User: The target is a Polyporaceae coenzyme Q-binding protein COQ10 START domain-containing protein: MSSNAKSNLPPPSRAGVVIFYVTSDIDAPIEKVWVALTDFEKYPEWTIFVSDKAKNKLEDQMPTKGKYVYEETHMPPTMDDTVQRGSTVEEIIHFDDVTHRLAWRGVWPSWFLQDERWQVLSTTEDGRTLYESREVFGGIGAYLIKWFYHSKLMECFVTNAEALKSRCERQ

The starting binder is a nanobody, numbered sequentially along its chain: QVQLVESGGGLVQAGGSLRLSCAASGITFSVNVLAWYRQDPGKQRALVARIFYDGIANYDDSVKGRFTISRDNAKNTVHLQMNSLKPEDTAVYYCNAEGPLGLWQYWGQGTQVTVSS

Co-folded model of the target and the binder:
């Protein structure tokens, strides 16, 4: 079953060196999906991206512009804590409950790597939810990602999108 | 060839202090997330502290306020200042450096810290 929803992504702020784009068509109401996507406290229950509970108390994990998200990414993308983990820091640059848009950027040295991720939701014509995730990488480090890490990162984005779908479709 | 070498471990009495150091060769610390992990006998390695490339640090709750992680990119080192040590801090401590998005990682061989009552 295909989605007919128009994209809710804004134009990229830059062309970038490499772009990752994944989607998921989720059989659930958009507000249910939005709650799941924005409840960082519960990320450890379903996503390979784990918020940094060690820095923030539970109330500090609410997404607002200017707050930081500290992620742990499992490689390979599983919930199994015995696999190798990676760490990233992202600054929230956009959060809008009305348009269902969430965005963050990395805090990498700007001469090396710029990254910007948008996660957005829209309602399809048949009442399902379209999840879209786009991450754009620029800078010299983005060529390392493009040439050497593309498959690994694509697998992580796909797995995360599928995990969100599975979580939201459970009754 | 990348190597991380820890130093500064040893035996100390409870309430004492130690400073762990980790020096790298074959890699220059500038875009790496650096961390210290520890492994208790019979358990998996657990994060103790990590420091991001922008200087922001995270700590496990059990060491917050007692341990301080720092990095010196010019000297290519990362340090863990451990104050108010407790017997439960006894473990092998490992230095860790991870690349962009955690896609590759390097580990040291570990240094033993023993805290006696």

Where do they meet?

Reply: The binder's CDR2 lies on target strand residues Y70 and S87 to V89. CDR1 and CDR2 touch the target's V107 to F112 loop, and CDR3 reaches helix residues Y149 and L153. All structures and binding effects here are computed, not measured. Each mutant edits the template, meaning the best binder so far.

User: Binder F52 rests on target Y70, S87, T88 and V89, and P100 on target W108 and F112. How does F52L/P100A change binding?

Reply: It is predicted to erode binding, leaving no reliable pose. Both side chains shrink, probably costing surface contact.

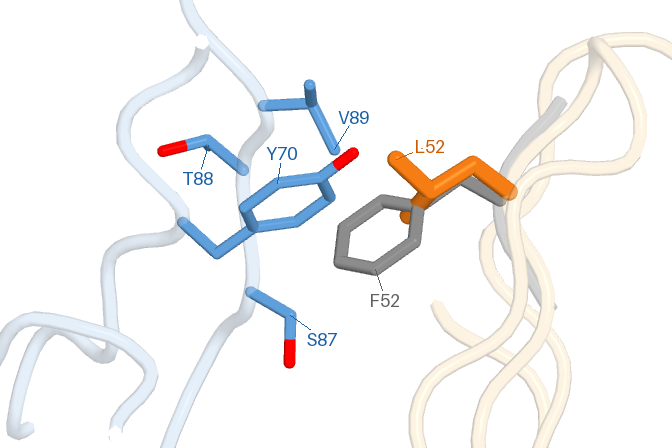
F52L laid onto the template's pose by target Y70 and S87 to V89, with the old side chain gray, the new orange and the target blue. Each close-up shows one of several predicted models, with close polar atoms joined by dashes; the text follows the consensus of the predictions, so the two can differ.

User: Binder Y53 touches target V107 to P109, and I56 touches target Y70. Where does Y53A/I56V stand against the template?

Reply: Behind it in the predictions, with an uncertain pose. Trimming both may leave too little against these hydrophobic surfaces.

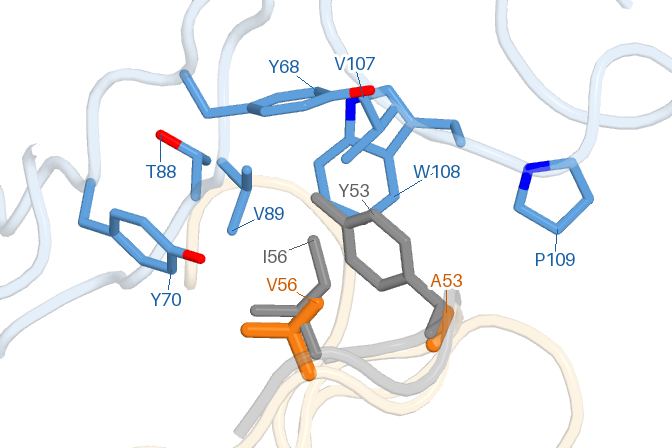
Y53A/I56V with target Y70, V89 and V107 to P109.

User: Binder D54 grazes target V107, while I56 meets target Y70. Is D54N/I56M less sticky?

Reply: No, it is predicted to be stickier and becomes the template. N54 settles against V107, and M56 spans target Y68, Y70 and V89. Methionine's reach or the lost charge beside a nonpolar residue could be responsible.

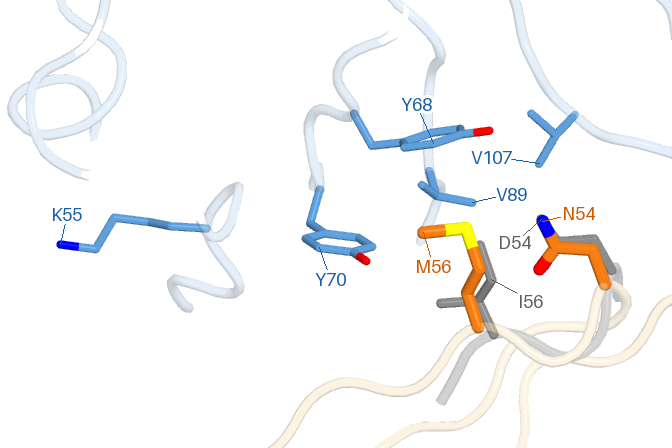
D54N/I56M with target Y68, Y70, V89 and V107.

User: Binder M56 covers those three residues, and L101 touches target W108 and I145. What does M56I/L101V do?

Reply: It erodes predicted binding. I56 loses target V89, and V101 meets target Y149 instead of its former partners. Shorter reach may hurt at either position.

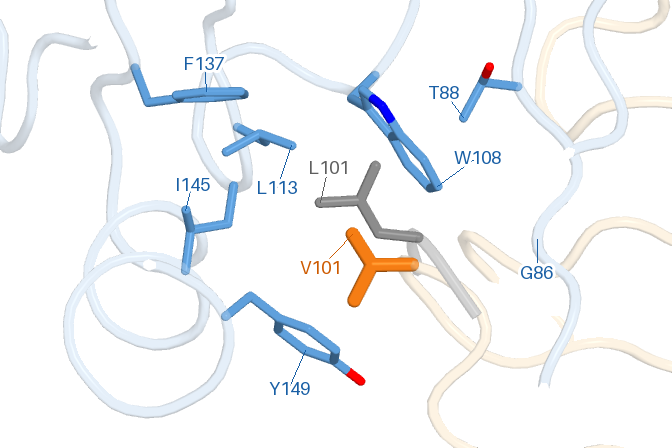
L101V with target W108, I145 and Y149.

User: Binder P100 sits against target W108 and F112, and L103 against target L144 and Y149. Where does P100R/L103Y stand?

Reply: Far behind, by prediction, and without a dependable pose. A charge and a hydroxyl probably cost too much to bury in these greasy surroundings.

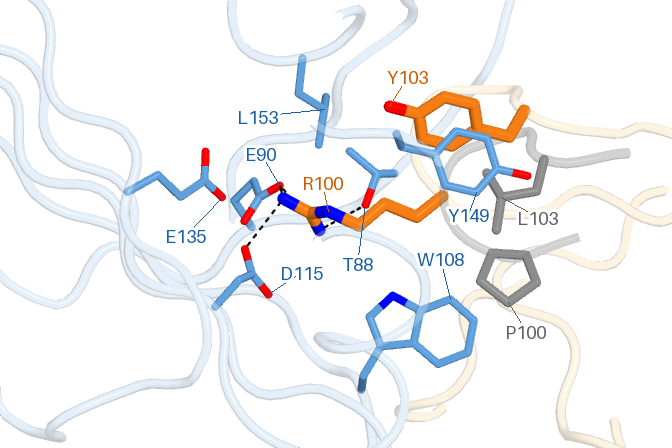
P100R/L103Y with target W108, D115, E135 and Y149.

User: Binder F52 lies on the target's strands, and G102's backbone hydrogen-bonds to target Q84. Does F52N/G102N lose stickiness?

Reply: Yes, the predicted loss is large, and no clear pose emerges. Asparagine lacks the ring's broad face, and replacing glycine may strain CDR3.

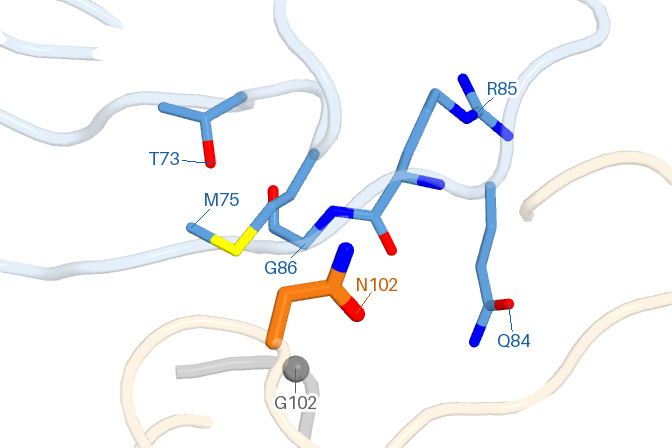
G102N with target M75 and Q84 to G86.

User: Binder Y53 contacts target V107 and W108, and E98 hydrogen-bonds to target S87's side chain and backbone. How does Y53F/E98L affect binding?

Reply: Modelled binding weakens. F53 touches target W108 and P109, while L98 stays against target G86 and S87 but cannot make the hydrogen bonds, a plausible cause.

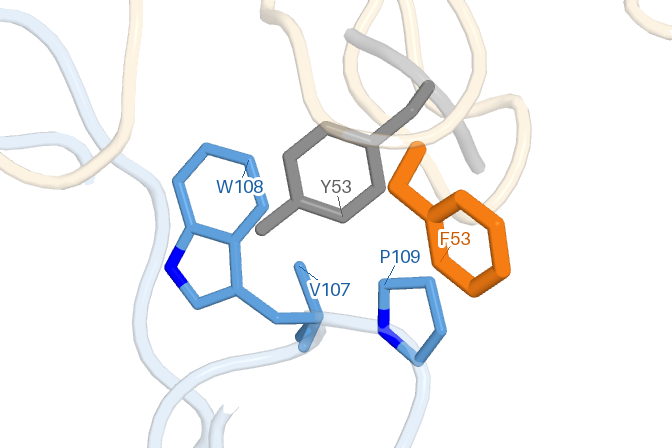
Y53F with target V107 to P109.

User: Binder F52 covers target Y70 and S87 to V89, and L103 meets target L144 and Y149. How does F52Y/L103F compare?

Reply: It comes out ahead in the predictions and is the new template. Y52 keeps the same partners. F103 contacts target M75, I145 and Y149, and its backbone hydrogen-bonds to target Q84. The larger ring may fill that patch better, though neither edit is tested alone.

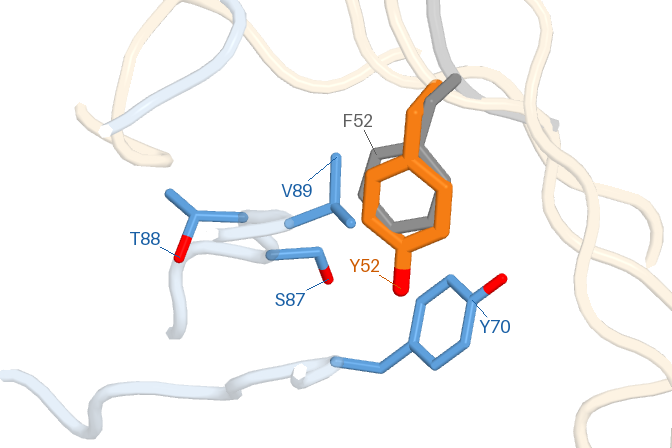
F52Y with target Y70 and S87 to V89.

User: Binder V31 touches target W108, P109, W111 and F112. Y53 lies on target V89 and V107 to P109, hydrogen-bonding to V89's backbone. Is V31I/Y53T less sticky?

Reply: Yes, much less, as modelled. I31 only brushes P109, and T53 keeps just P109. Both largely lose the loop, perhaps because isoleucine crowds it or threonine falls short.

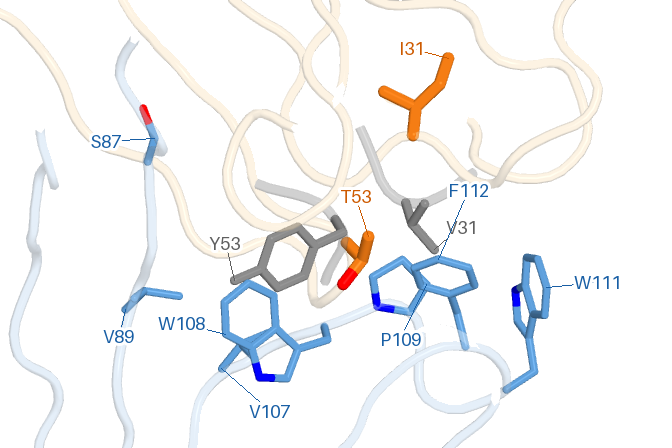
V31I/Y53T with target V89, W108, P109, W111 and F112.

User: Binder R50 forms a salt bridge with target E72 and a hydrogen bond with target S87, and Y53 bridges strand and loop. What does R50H/Y53S do?

Reply: It sharply erodes predicted binding, and the pose is unresolved. Histidine is shorter and mostly neutral, so the salt bridge probably goes, while serine offers little packing.

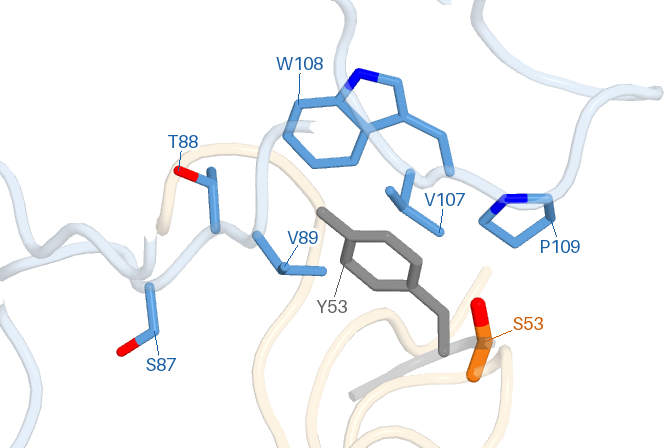
Y53S with target V89 and V107 to P109.

User: Binder Y52 rests on the target's strands, and F103 on target M75, I145 and Y149. Where does Y52P/F103Y fall?

Reply: Far behind the template in the predictions, with no trustworthy pose. Proline removes the aromatic face and may distort CDR2, and the hydroxyl at 103 may be awkward to bury.

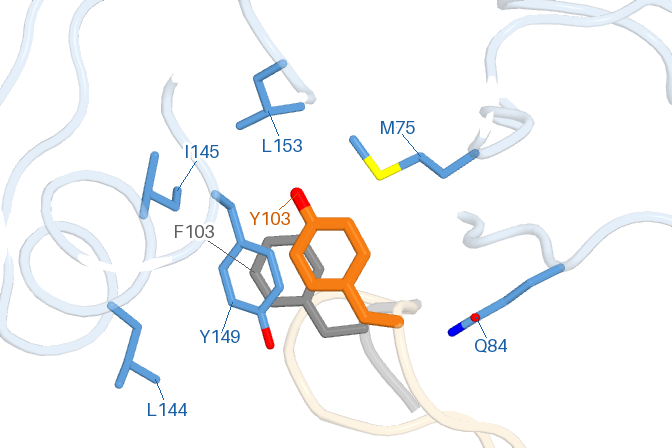
F103Y with target M75, I145 and Y149.

User: Binder N54 touches target V107, and N58 touches target Y70. Does N54M/N58L become less sticky?

Reply: Yes, it is expected to. M54 stays on V107, L58 trades Y70 for target N56, and binder V31 loses target W108 and P109. These changes may reflect slightly poorer seating.

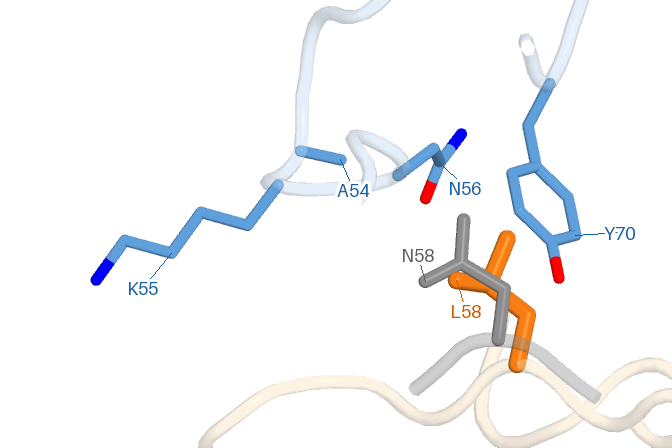
N58L with target K55, N56 and Y70.

User: Binder V31 nestles in the target's aromatic loop, and N54 sits on target V107. How does V31D/N54D change binding?

Reply: Predicted binding drops steeply and the pose shifts. D31 hydrogen-bonds to target W111 but loses W108 and F112, while D54 leaves V107 to hydrogen-bond to target Y70. The new bonds apparently cannot repay placing charges by nonpolar surfaces.

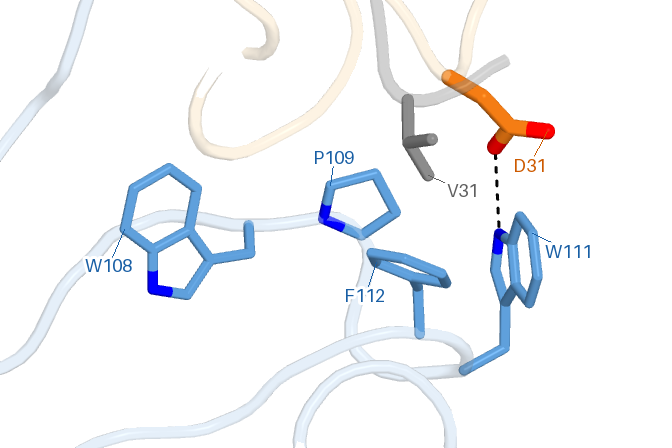
V31D with target W108, P109, W111 and F112.

User: Binder N58 contacts target Y70, and P100 contacts target W108 and F112. Where does N58P/P100L stand?

Reply: About level by prediction, so the template stays. P58 keeps Y70. L100 gives up W108 but reaches target G141, L144, I145 and Y149, while binder V31 loses part of the loop. Gains and losses may cancel.

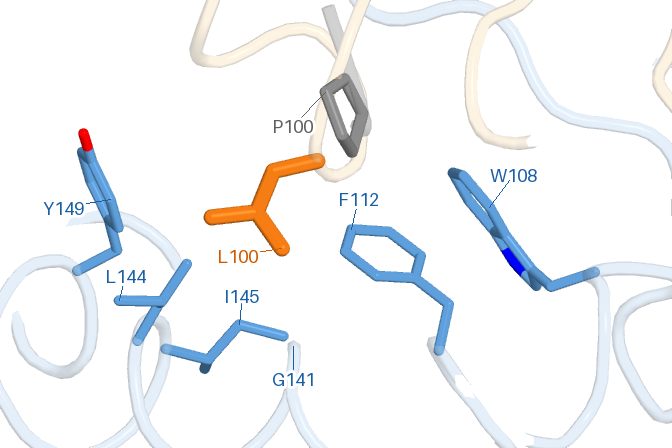
P100L with target F112, L144, I145 and Y149.

User: Binder P100 and L101 both touch target W108, along with target F112 and I145 respectively. Is P100K/L101M less sticky?

Reply: Yes, far less in the model, which settles on no firm pose. As with arginine, charge at 100 is the likelier culprit, since leucine seems tolerated there.

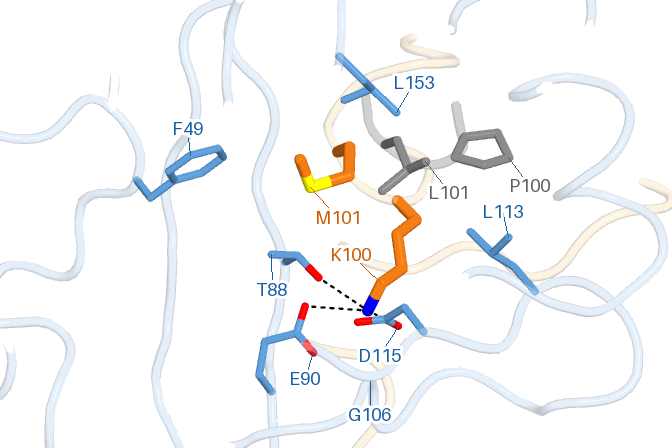
P100K/L101M with target E90, L113, D115 and L153.

User: Binder Y53 still spans target V89 and V107 to P109, and G55 has no lasting contact. What does Y53T/G55D do?

Reply: It boosts predicted binding and becomes the template. T53 hydrogen-bonds to V107's backbone and lies against W108 and P109. Binder V33 gains target W108, P100 gains target L113, and L101 gains target L153, though V31 loses W108 and P109. D55 makes no stable contact, so its role is unexplained. Threonine can evidently fit, which casts suspicion on V31I in the earlier pairing.

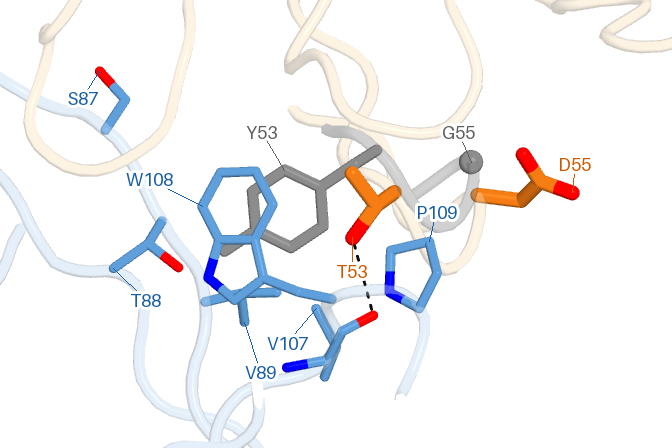
Y53T/G55D with target V89 and V107 to P109.

User: Binder T28 has no consistent target contact, and N58 touches target Y70. How does T28I/N58K compare?

Reply: It is predicted to be about level, and the template is kept. I28 also makes no regular contact, and K58 holds Y70 despite nearing the like charge of target K55. Both positions seem forgiving of these edits.

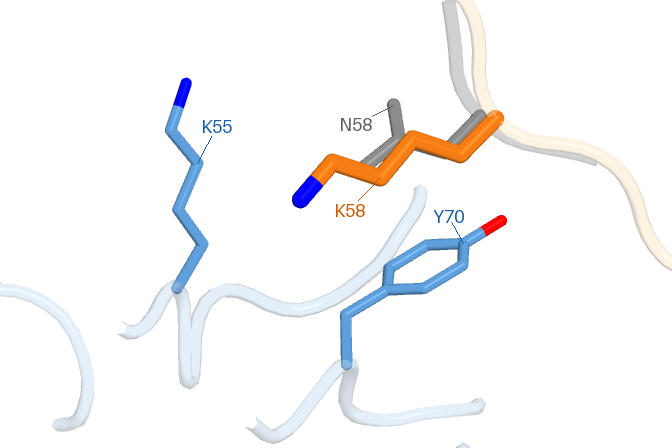
N58K with target K55 and Y70.

User: Binder V31 touches target W111 and F112, and Y52 covers target Y70 and S87 to V89. Does V31L/Y52T lose stickiness?

Reply: Yes, predicted binding falls greatly, with no convincing pose. Leucine may be too bulky for the loop, and threonine too small to cover the strands.

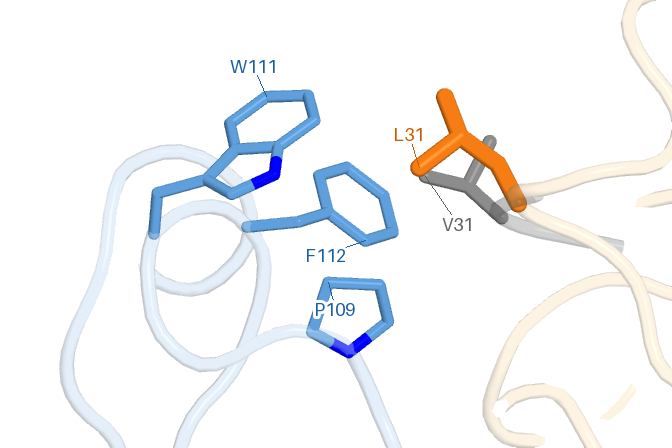
V31L with target P109, W111 and F112.

User: Which design is best overall, and what does this target want?

Reply: The best carries F52Y/Y53T/D54N/G55D/I56M/L103F. It has a confidently modelled interface and is predicted to bind far better than the start: QVQLVESGGGLVQAGGSLRLSCAASGITFSVNVLAWYRQDPGKQRALVARIYTNDMANYDDSVKGRFTISRDNAKNTVHLQMNSLKPEDTAVYYCNAEGPLGFWQYWGQGTQVTVSS

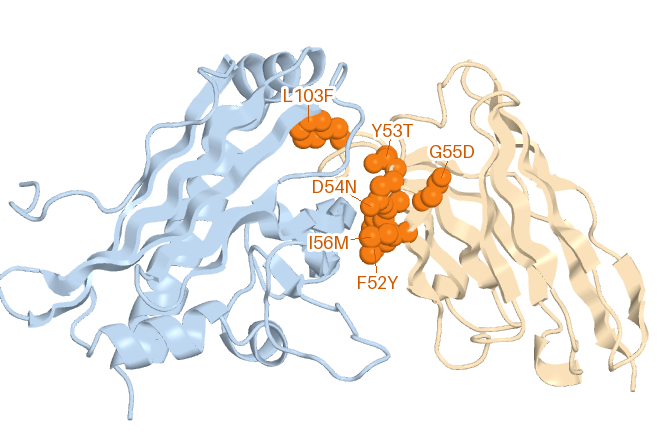
The final complex, with the target pale blue, the binder pale orange and side chains that differ from the start as orange spheres.

Because the edits come in pairs, individual preferences are inferences. On the target's strands, the predictions favor an aromatic ring at binder 52, a long hydrophobic methionine at 56, and keeping R50 and the hydrogen-bonding E98 at target S87. Against the target's V107 to F112 loop, they favor compact valine at binder 31, neutral asparagine at 54, and threonine at 53 when accompanied by D55. In CDR3, they favor nonpolar proline or leucine at 100, leucine at 101, glycine at 102, and phenylalanine at 103 against target M75, I145 and Y149.

They argue against charge at binder 31 or 100, extra bulk at 31, losing the ring at 52, and tyrosine at 103.